# Side-chain swaps in a minibinder against a phage head-tail connector protein

How does a small protein grip a surface that mixes acidic side chains with exposed leucine and isoleucine? Carboxylates give up their water reluctantly, while hydrocarbon groups favor burial. This site on a phage head-tail connector protein from Bacillales presents both to a 77-residue minibinder.

Target sequence: MDTLERVKIRLGIPTDDGQHDQLLILQIDDAENFFKDYCKRKDRPSQAQHIIEKLVVELRENHGGIQSEKIGDTSTSYFENIISDELKRQLNRYRKTLIM

Starting binder: NPNLSPAARRRARRRANYMGITSYYNAARRGEGTPEDFLRFVRSISPEEKADFSPSVRDYLRSRVREVREIRRRLLQ

Backbone model:
Amino acid sequence: MDTLERVKIRLGIPTDDGQHDQLLILQIDDAENFFKDYCKRKDRPSQAQHIIEKLVVELRENHGGIQSEKIGDTSTSYFENIISDELKRQLNRYRKTLIM
Amino acid sequence: NPNLSPAARRRARRRANYMGITSYYNAARRGEGTPEDFLRFVRSISPEEKADFSPSVRDYLRSRVREVREIRRRLLQ
């Protein structure tokens, strides 16, 4: 089951309802890029798929009035400012440490 | 828009391709467009553009291509 299908299940959107698919795919892509930037990774581990799902759900439920109509780059600090501490804790498990 | 940064241009191109994939898929699934139109659109996306897709969107594309090929197979029967 792909990420889009899993996100729709979490949101209570029927599988055959494609009405939101364009927006959801864009939000999924933004969450994937946020994951890579926050975790300092070039890839997203397959076991972290559920974190992408949760990022999209929290984006839509916690700040659902904010449309992705903002043209341009989605800021890493934007996601970081709206996601729950619980989700940040889960993300931190995937963070690579920078050696300074 | 040629005034965007290279990263911003890549993101805009990804988003345009995602919207096209979804639009042609939905049309093919509903019988309002053809499987061939969807498959042609997917083939028009360069290997470089596909390599820029996120993991979840690459999985989405593979799944939708599989489904549309099945629709086409059933129509040819």

All structures and outcomes here are computed, and none has been confirmed by experiment. Each mutant is made from, and compared with, the best design so far.

## 1. Y18W/T22L/P55K

Problem: Could Y18W/T22L/P55K boost binding to the target?

Solution: No, predicted binding falls sharply. The binder's Trp18 still meets target Ile25 but loses the tyrosine's hydrogen bond to Asp29. Binder Leu22 adds contact with target Asp21, while binder Lys55 only grazes target Glu32 and Arg44, where proline rested. The swaps' effects cannot be separated, and the starting design stays.

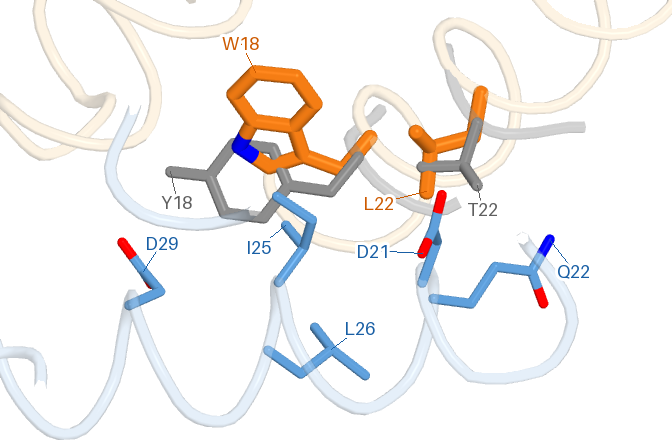
Y18W and T22L near target Asp21, Gln22, Ile25 and Asp29, with old side chains gray, new ones orange and target residues blue. The close-ups each come from a single predicted structure, whose polar contacts are dashed; some don't hold up in repeat predictions, and the text doesn't count them.

## 2. S54N

Problem: Determine whether S54N retains, exceeds or falls short of the starting design's binding.

Solution: It falls far short in the prediction. Ser54, in a binder loop, hydrogen-bonds to target Asp29 and lies against Glu32. Asparagine can also form hydrogen bonds, but the mutant has no reliable modelled placement, so the cause is unclear.

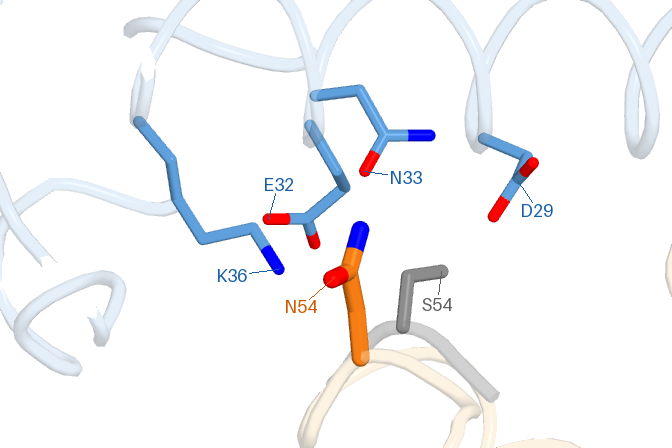
S54N laid onto the earlier pose, near target Asp29, Glu32, Asn33 and Lys36.

## 3. R11N/S56K/Y60I

Problem: Would R11N/S56K/Y60I be an affinity-maturing change?

Solution: No, it severely erodes predicted affinity, and the docking becomes uncertain. Beforehand, binder Arg11 forms a salt bridge with target Asp30, binder Ser56 hydrogen-bonds to target Thr3, Glu32 and Arg44, and binder Tyr60 covers target Leu4 and Ile25. Disturbing any of these could contribute.

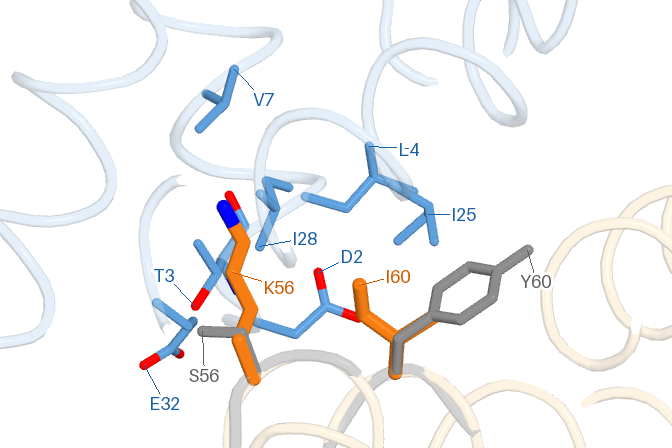
S56K and Y60I laid onto the earlier pose, near target Thr3, Leu4, Ile25 and Glu32.

## 4. R29H

Problem: With R29H, does the binder become less sticky toward the target?

Solution: No, it is predicted to become stickier. Neither arginine nor histidine at this position in the binder's first helix keeps a steady contact with the target. Binder Thr22 gains a hydrogen bond to target Gln22, so the benefit may be indirect. R29H is carried forward.

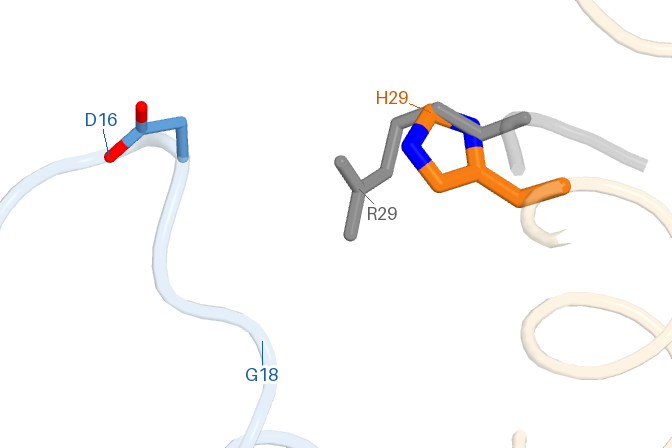
R29H with target Asp16 and Gly18.

## 5. R15Y/Y18T/M19L

Problem: Should R15Y/Y18T/M19L be considered a gain-of-binding mutant?

Solution: No, it loses predicted binding and docks differently. Binder Tyr15 touches target Ile25, giving up arginine's salt bridge to Asp30. Binder Thr18 hydrogen-bonds to target Gln22 instead of Asp29, and binder Leu19 loses methionine's hold on target Gln22 and Leu26. Fewer links to the acidic residues may explain the decline.

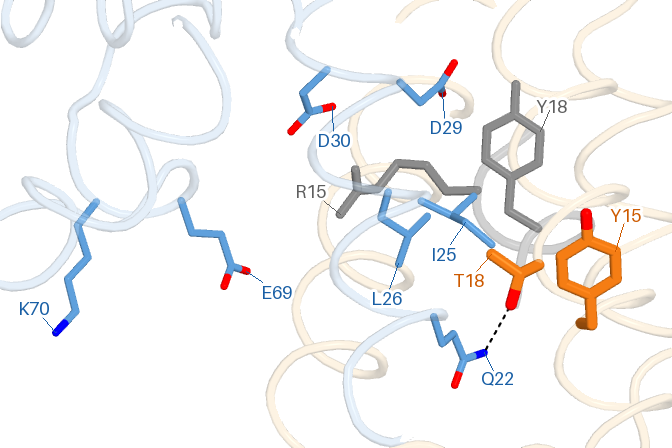
Y18T and R15Y near target Gln22, Ile25, Asp29 and Asp30.

## 6. R14M

Problem: Does R14M leave affinity intact?

Solution: No, computed affinity drops steeply, and no dependable complex emerges. Arg14, in the binder's first helix, forms a salt bridge with target Asp29. Neutral methionine cannot, although that may be only part of the explanation.

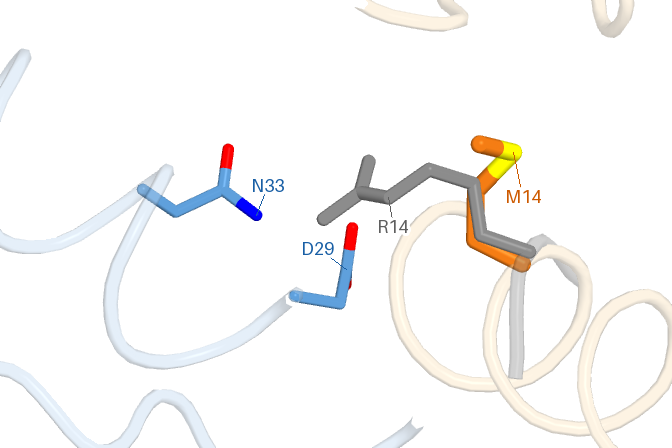
R14M laid onto the earlier pose, near target Asp29 and Asn33.

## 7. S54M

Problem: Could S54M strengthen the binder's hold?

Solution: No, it is expected to weaken binding greatly. Methionine's side chain cannot reproduce serine's hydrogen bond to target Asp29. That is a plausible cost, but the mutant's placement is too uncertain to confirm it.

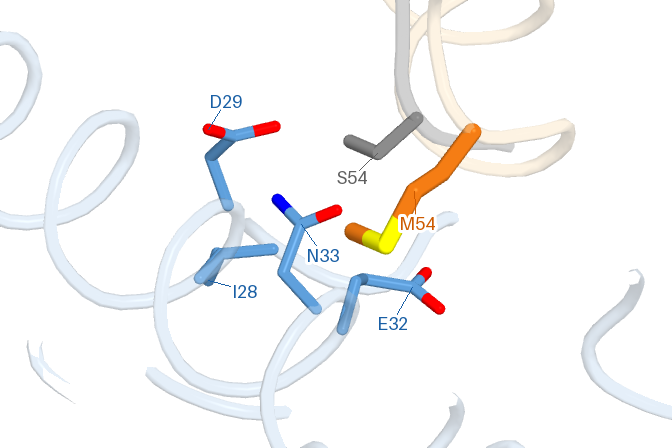
S54M laid onto the earlier pose, near target Ile28, Asp29, Glu32 and Asn33.

## 8. S54N/S63R/R64V

Problem: Determine whether S54N/S63R/R64V retains, exceeds or falls short of the binding of the best design so far.

Solution: Its predicted binding exceeds it. Binder Asn54 keeps serine's hydrogen bond to target Asp29 and adds others to Asn33 and Lys36. In the binder's fourth helix, Arg63 forms salt bridges with target Asp2 and Glu5, where serine had no steady partner. Binder Val64 gives up only faint contacts.

Elsewhere, binder Arg11 and Arg15 engage the target's Gly72–Asp73 loop, while binder Arg14 loses its bridge to target Asp29. Since S54N alone fares badly in the starting design, its effect appears to depend on the surrounding sequence. All three swaps are carried forward.

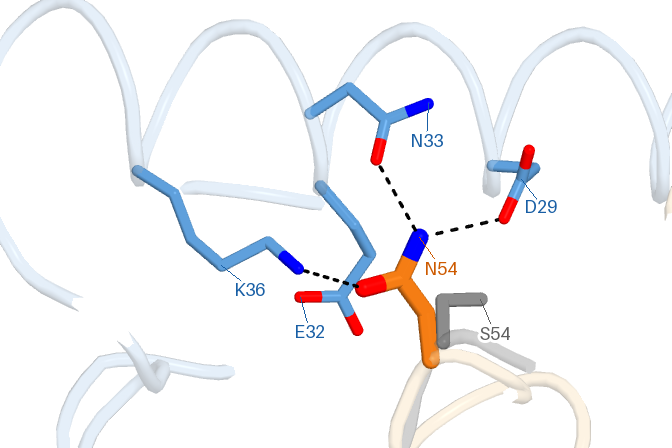
S54N with target Asp29, Glu32, Asn33 and Lys36.

## 9. N17F

Problem: Would N17F count as affinity maturation?

Solution: No, predicted affinity stays about flat. Neither asparagine nor phenylalanine at this first-helix position steadily touches the target, so the ring presumably has nothing to cover. The swap is not kept.

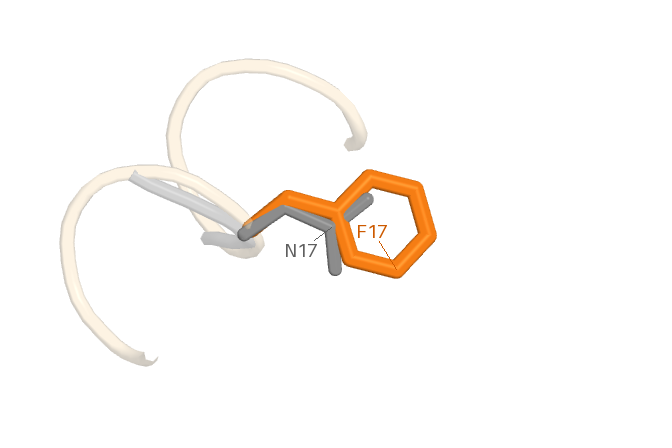
N17F, with no target residue close enough to be drawn.

## 10. R14G

Problem: Does R14G make the binder less sticky?

Solution: Yes, far less sticky in the prediction, with no trustworthy docking. Binder Arg14 now only brushes target Asn33, so its contacts do not explain the loss. Glycine's flexibility may destabilize the first helix.

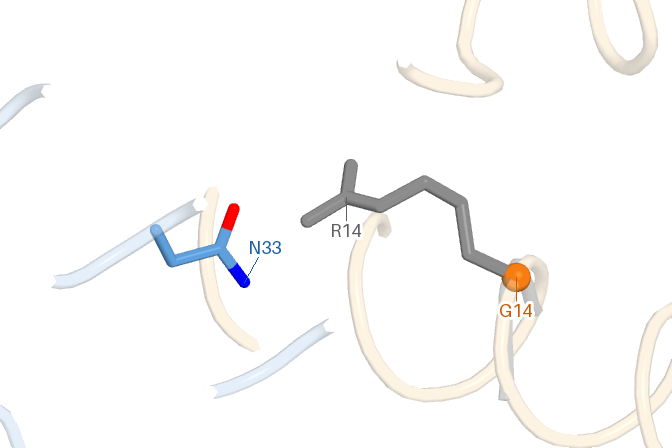
R14G laid onto the earlier pose, near target Asn33.

## 11. R63Y

Problem: Is R63Y a gain-of-binding mutant?

Solution: No, it loses modelled binding. Binder Tyr63 only skims target Asp2, and the salt bridges to Asp2 and Glu5 disappear. A new bridge from binder Arg15 to target Asp29 does not compensate. This single swap suggests that positive charge suits position 63.

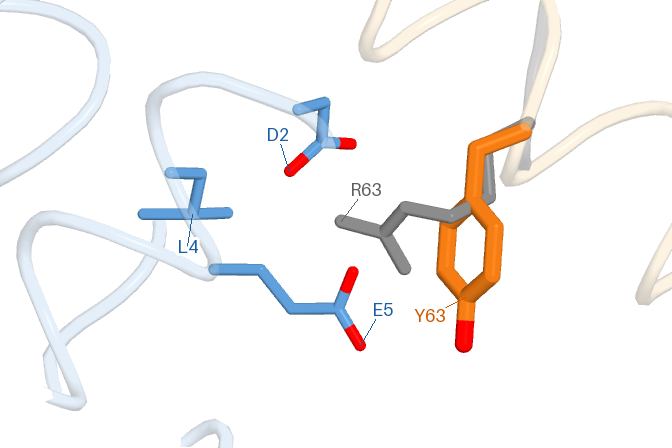
R63Y near target Asp2, Leu4 and Glu5.

## 12. S56T/Y60L/R63S

Problem: Does affinity remain intact with S56T/Y60L/R63S?

Solution: No, predicted affinity plunges, and the binder cannot be placed reliably. Binder Ser63 lacks the charge to pair with target Asp2 and Glu5. Threonine's extra methyl may crowd serine's hydrogen-bond network, and leucine changes the shape offered to target Leu4 and Ile25. Each swap's share is unknown.

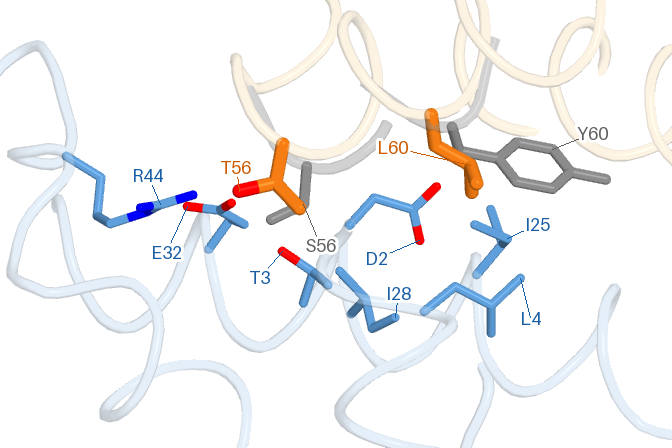
S56T and Y60L laid onto the earlier pose, near target Thr3, Leu4, Ile25, Glu32 and Arg44.

## 13. T22N/N26Q/S56Y

Problem: Could T22N/N26Q/S56Y boost binding?

Solution: No, computed binding is much weaker, and the complex is poorly defined. Before the swaps, binder Thr22 contacts target Gln22 and Ile25, while binder Asn26 hardly reaches target Gly18. A bulky ring at binder position 56 may not fit among target Thr3, Glu32 and Arg44, though this mutant does not isolate that effect.

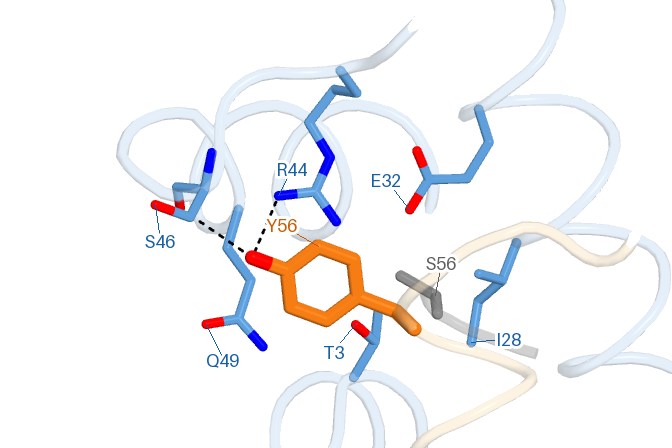
S56Y near target Thr3, Ile28, Glu32 and Arg44.

## 14. Y18F

Problem: Determine whether Y18F retains, exceeds or falls short of the binding of the best design so far.

Solution: It is predicted to fall short. Binder Phe18 still lies on target Ile25 and Leu26 but cannot hydrogen-bond to Asp29. The binder shifts, and its Arg11 trades target Asp30 and Asp73 for Asp37. Tyrosine's hydroxyl therefore seems to help position the helix.

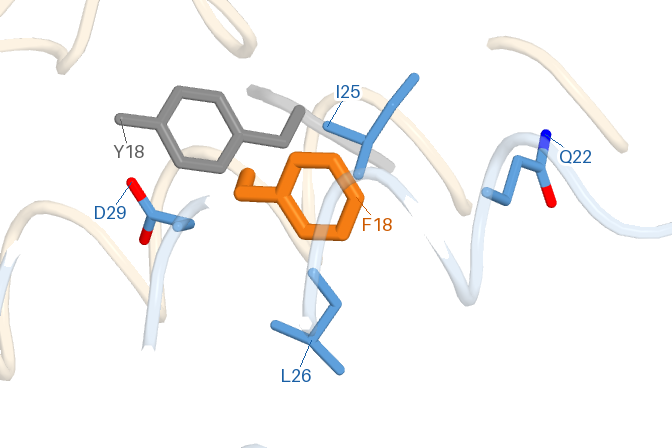
Y18F near target Gln22, Ile25, Leu26 and Asp29.

## 15. R15M/V57T/R63S

Problem: Would R15M/V57T/R63S mature the binder's affinity?

Solution: No, predicted affinity erodes badly, leaving no credible docking. Beforehand, binder Arg15 rests on target Leu26 and Asp73 and hydrogen-bonds to the Gly72 backbone, binder Arg63 pairs with target Asp2 and Glu5, and binder Val57 makes only glancing contact. Removing two positive charges facing an acidic surface is a likely cause.

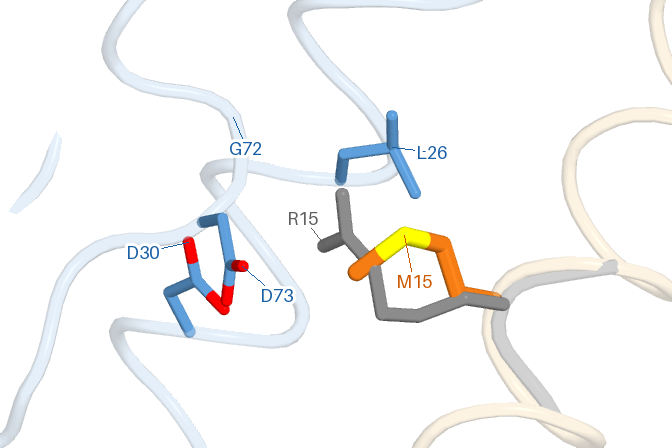
R15M laid onto the earlier pose, near target Leu26, Asp30, Gly72 and Asp73.

## 16. M19R/S23D/V57I

Problem: With M19R/S23D/V57I, does the binder become less sticky?

Solution: No, it is modelled as about equally sticky. Binder Arg19 keeps the backbone hydrogen bond to target Gln22 but loses methionine's contact with Leu26. Binder Asp23 bonds to target Gln22 as serine did, and the larger Ile57 settles against target Ile25. Gains and losses may cancel, and the swaps are not kept.

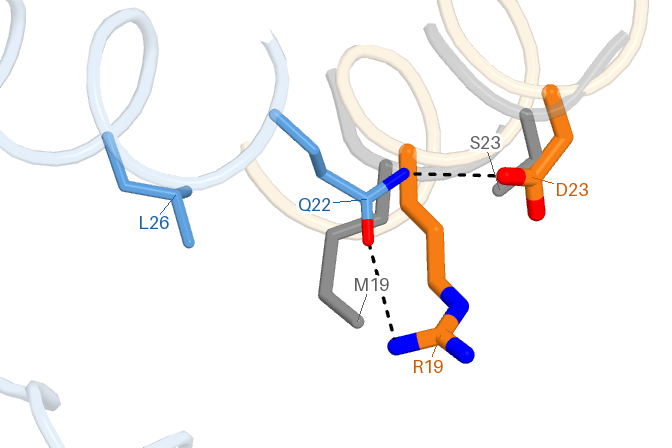
M19R and S23D near target Gln22 and Leu26.

## 17. R14L/D59Q/Y60I

Problem: Should R14L/D59Q/Y60I be considered a gain-of-binding mutant?

Solution: No, the predicted effect is roughly neutral. Binder Ile60 covers target Leu4 and Ile25 as tyrosine did, and both it and binder Gln59 lean on target Asp2. Binder Leu14 has no steady contact, where arginine had only a faint one. Arg14 and Tyr60 thus appear replaceable in this combination, but the best design so far is unchanged.

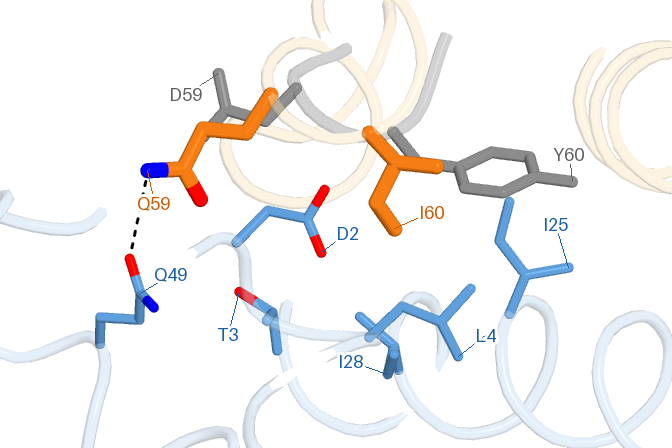
Y60I and D59Q near target Asp2, Leu4, Ile25 and Gln49.

## 18. R15L/M19V/N54Y

Problem: Does R15L/M19V/N54Y leave affinity intact?

Solution: No, expected affinity drops heavily, and the binder's position is unresolved. Leucine cannot supply arginine's hydrogen bond to target Gly72, valine has less reach than methionine toward target Leu26, and tyrosine probably cannot copy asparagine's bonds to target Asp29, Asn33 and Lys36. Any of these could contribute.

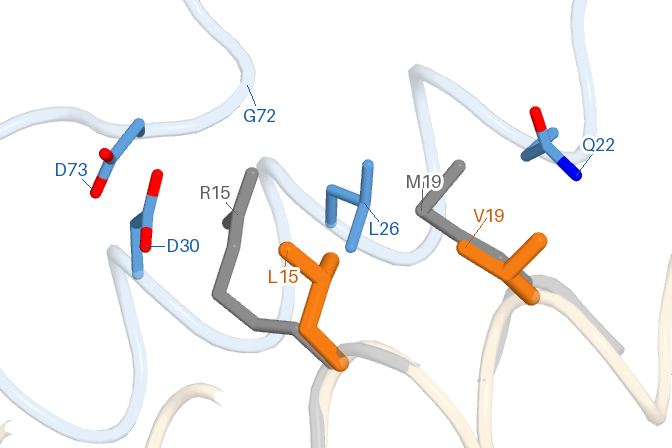
R15L and M19V laid onto the earlier pose, near target Gln22, Leu26, Gly72 and Asp73.

## 19. S56Q

Problem: Could S56Q boost binding to the target?

Solution: No, it greatly reduces predicted binding. Binder Gln56 still hydrogen-bonds to target Glu32 but loses Thr3 and Arg44. The binder shifts, separating its Tyr18 from target Asp29 and its Arg11 from target Asp30. Glutamine is polar, but apparently too long for this spot.

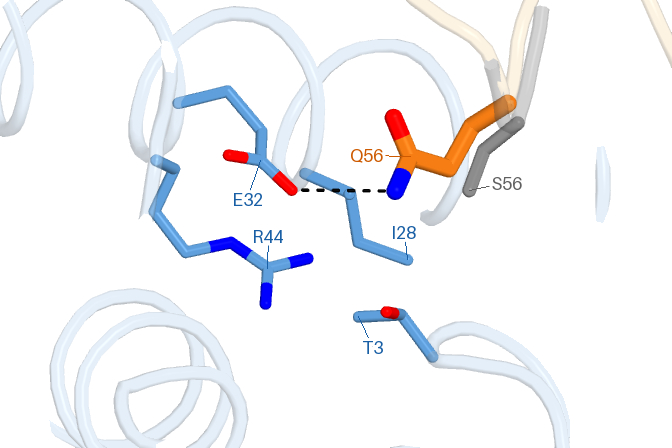
S56Q with the old binder laid onto the new pose, near target Thr3, Ile28, Glu32 and Arg44.

## What this target wants from a binder

The best design overall is mutant 8, which carries R29H/S54N/S63R/R64V. Its predicted binding is far better than the starting design's, and its interface is modelled with confidence.

Final binder: NPNLSPAARRRARRRANYMGITSYYNAAHRGEGTPEDFLRFVRSISPEEKADFNPSVRDYLRRVVREVREIRRRLLQ

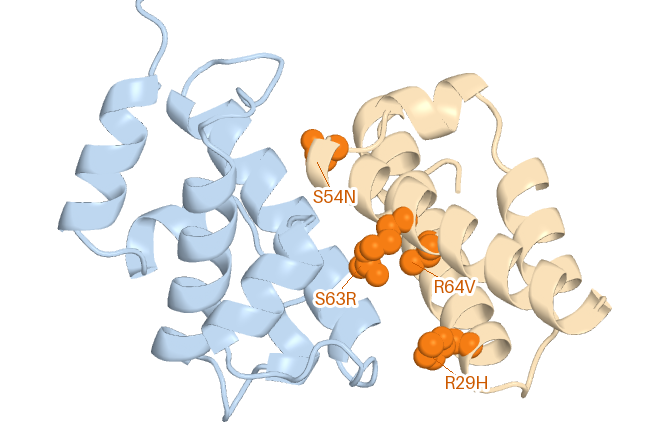
The final complex, with the target pale blue, the binder pale orange and side chains that differ from the start as orange spheres.

The predictions favor positive charges and hydrogen-bond donors around a modest hydrophobic patch. On the binder's first helix, Arg11 pairs with target Asp30 and Asp73, and Arg15 reaches the target's Gly72 loop, although neither is tested alone. Binder position 18 favors tyrosine, with its ring on target Ile25 and Leu26 and its hydroxyl available to Asp29. Binder positions 19, 22 and 23 hold target Gln22, with some latitude at 19 and 23.

Further along the binder, the predictions favor a small serine at 56 for target Thr3, Glu32 and Arg44, a hydrophobic surface at 60 for target Leu4 and Ile25, and arginine at 63 for target Asp2 and Glu5. Binder position 54 suits a compact hydrogen-bonding residue, with asparagine favored only alongside the other retained swaps. Binder His29 helps without steady contact.

The predictions argue against enlarging binder Ser56, placing methionine or tyrosine at 54, removing Tyr18's hydroxyl or stripping away the interface arginines. Binder position 14 calls for caution despite its faint contact: methionine and glycine each fare very poorly, while leucine is tolerated in the one combination tried.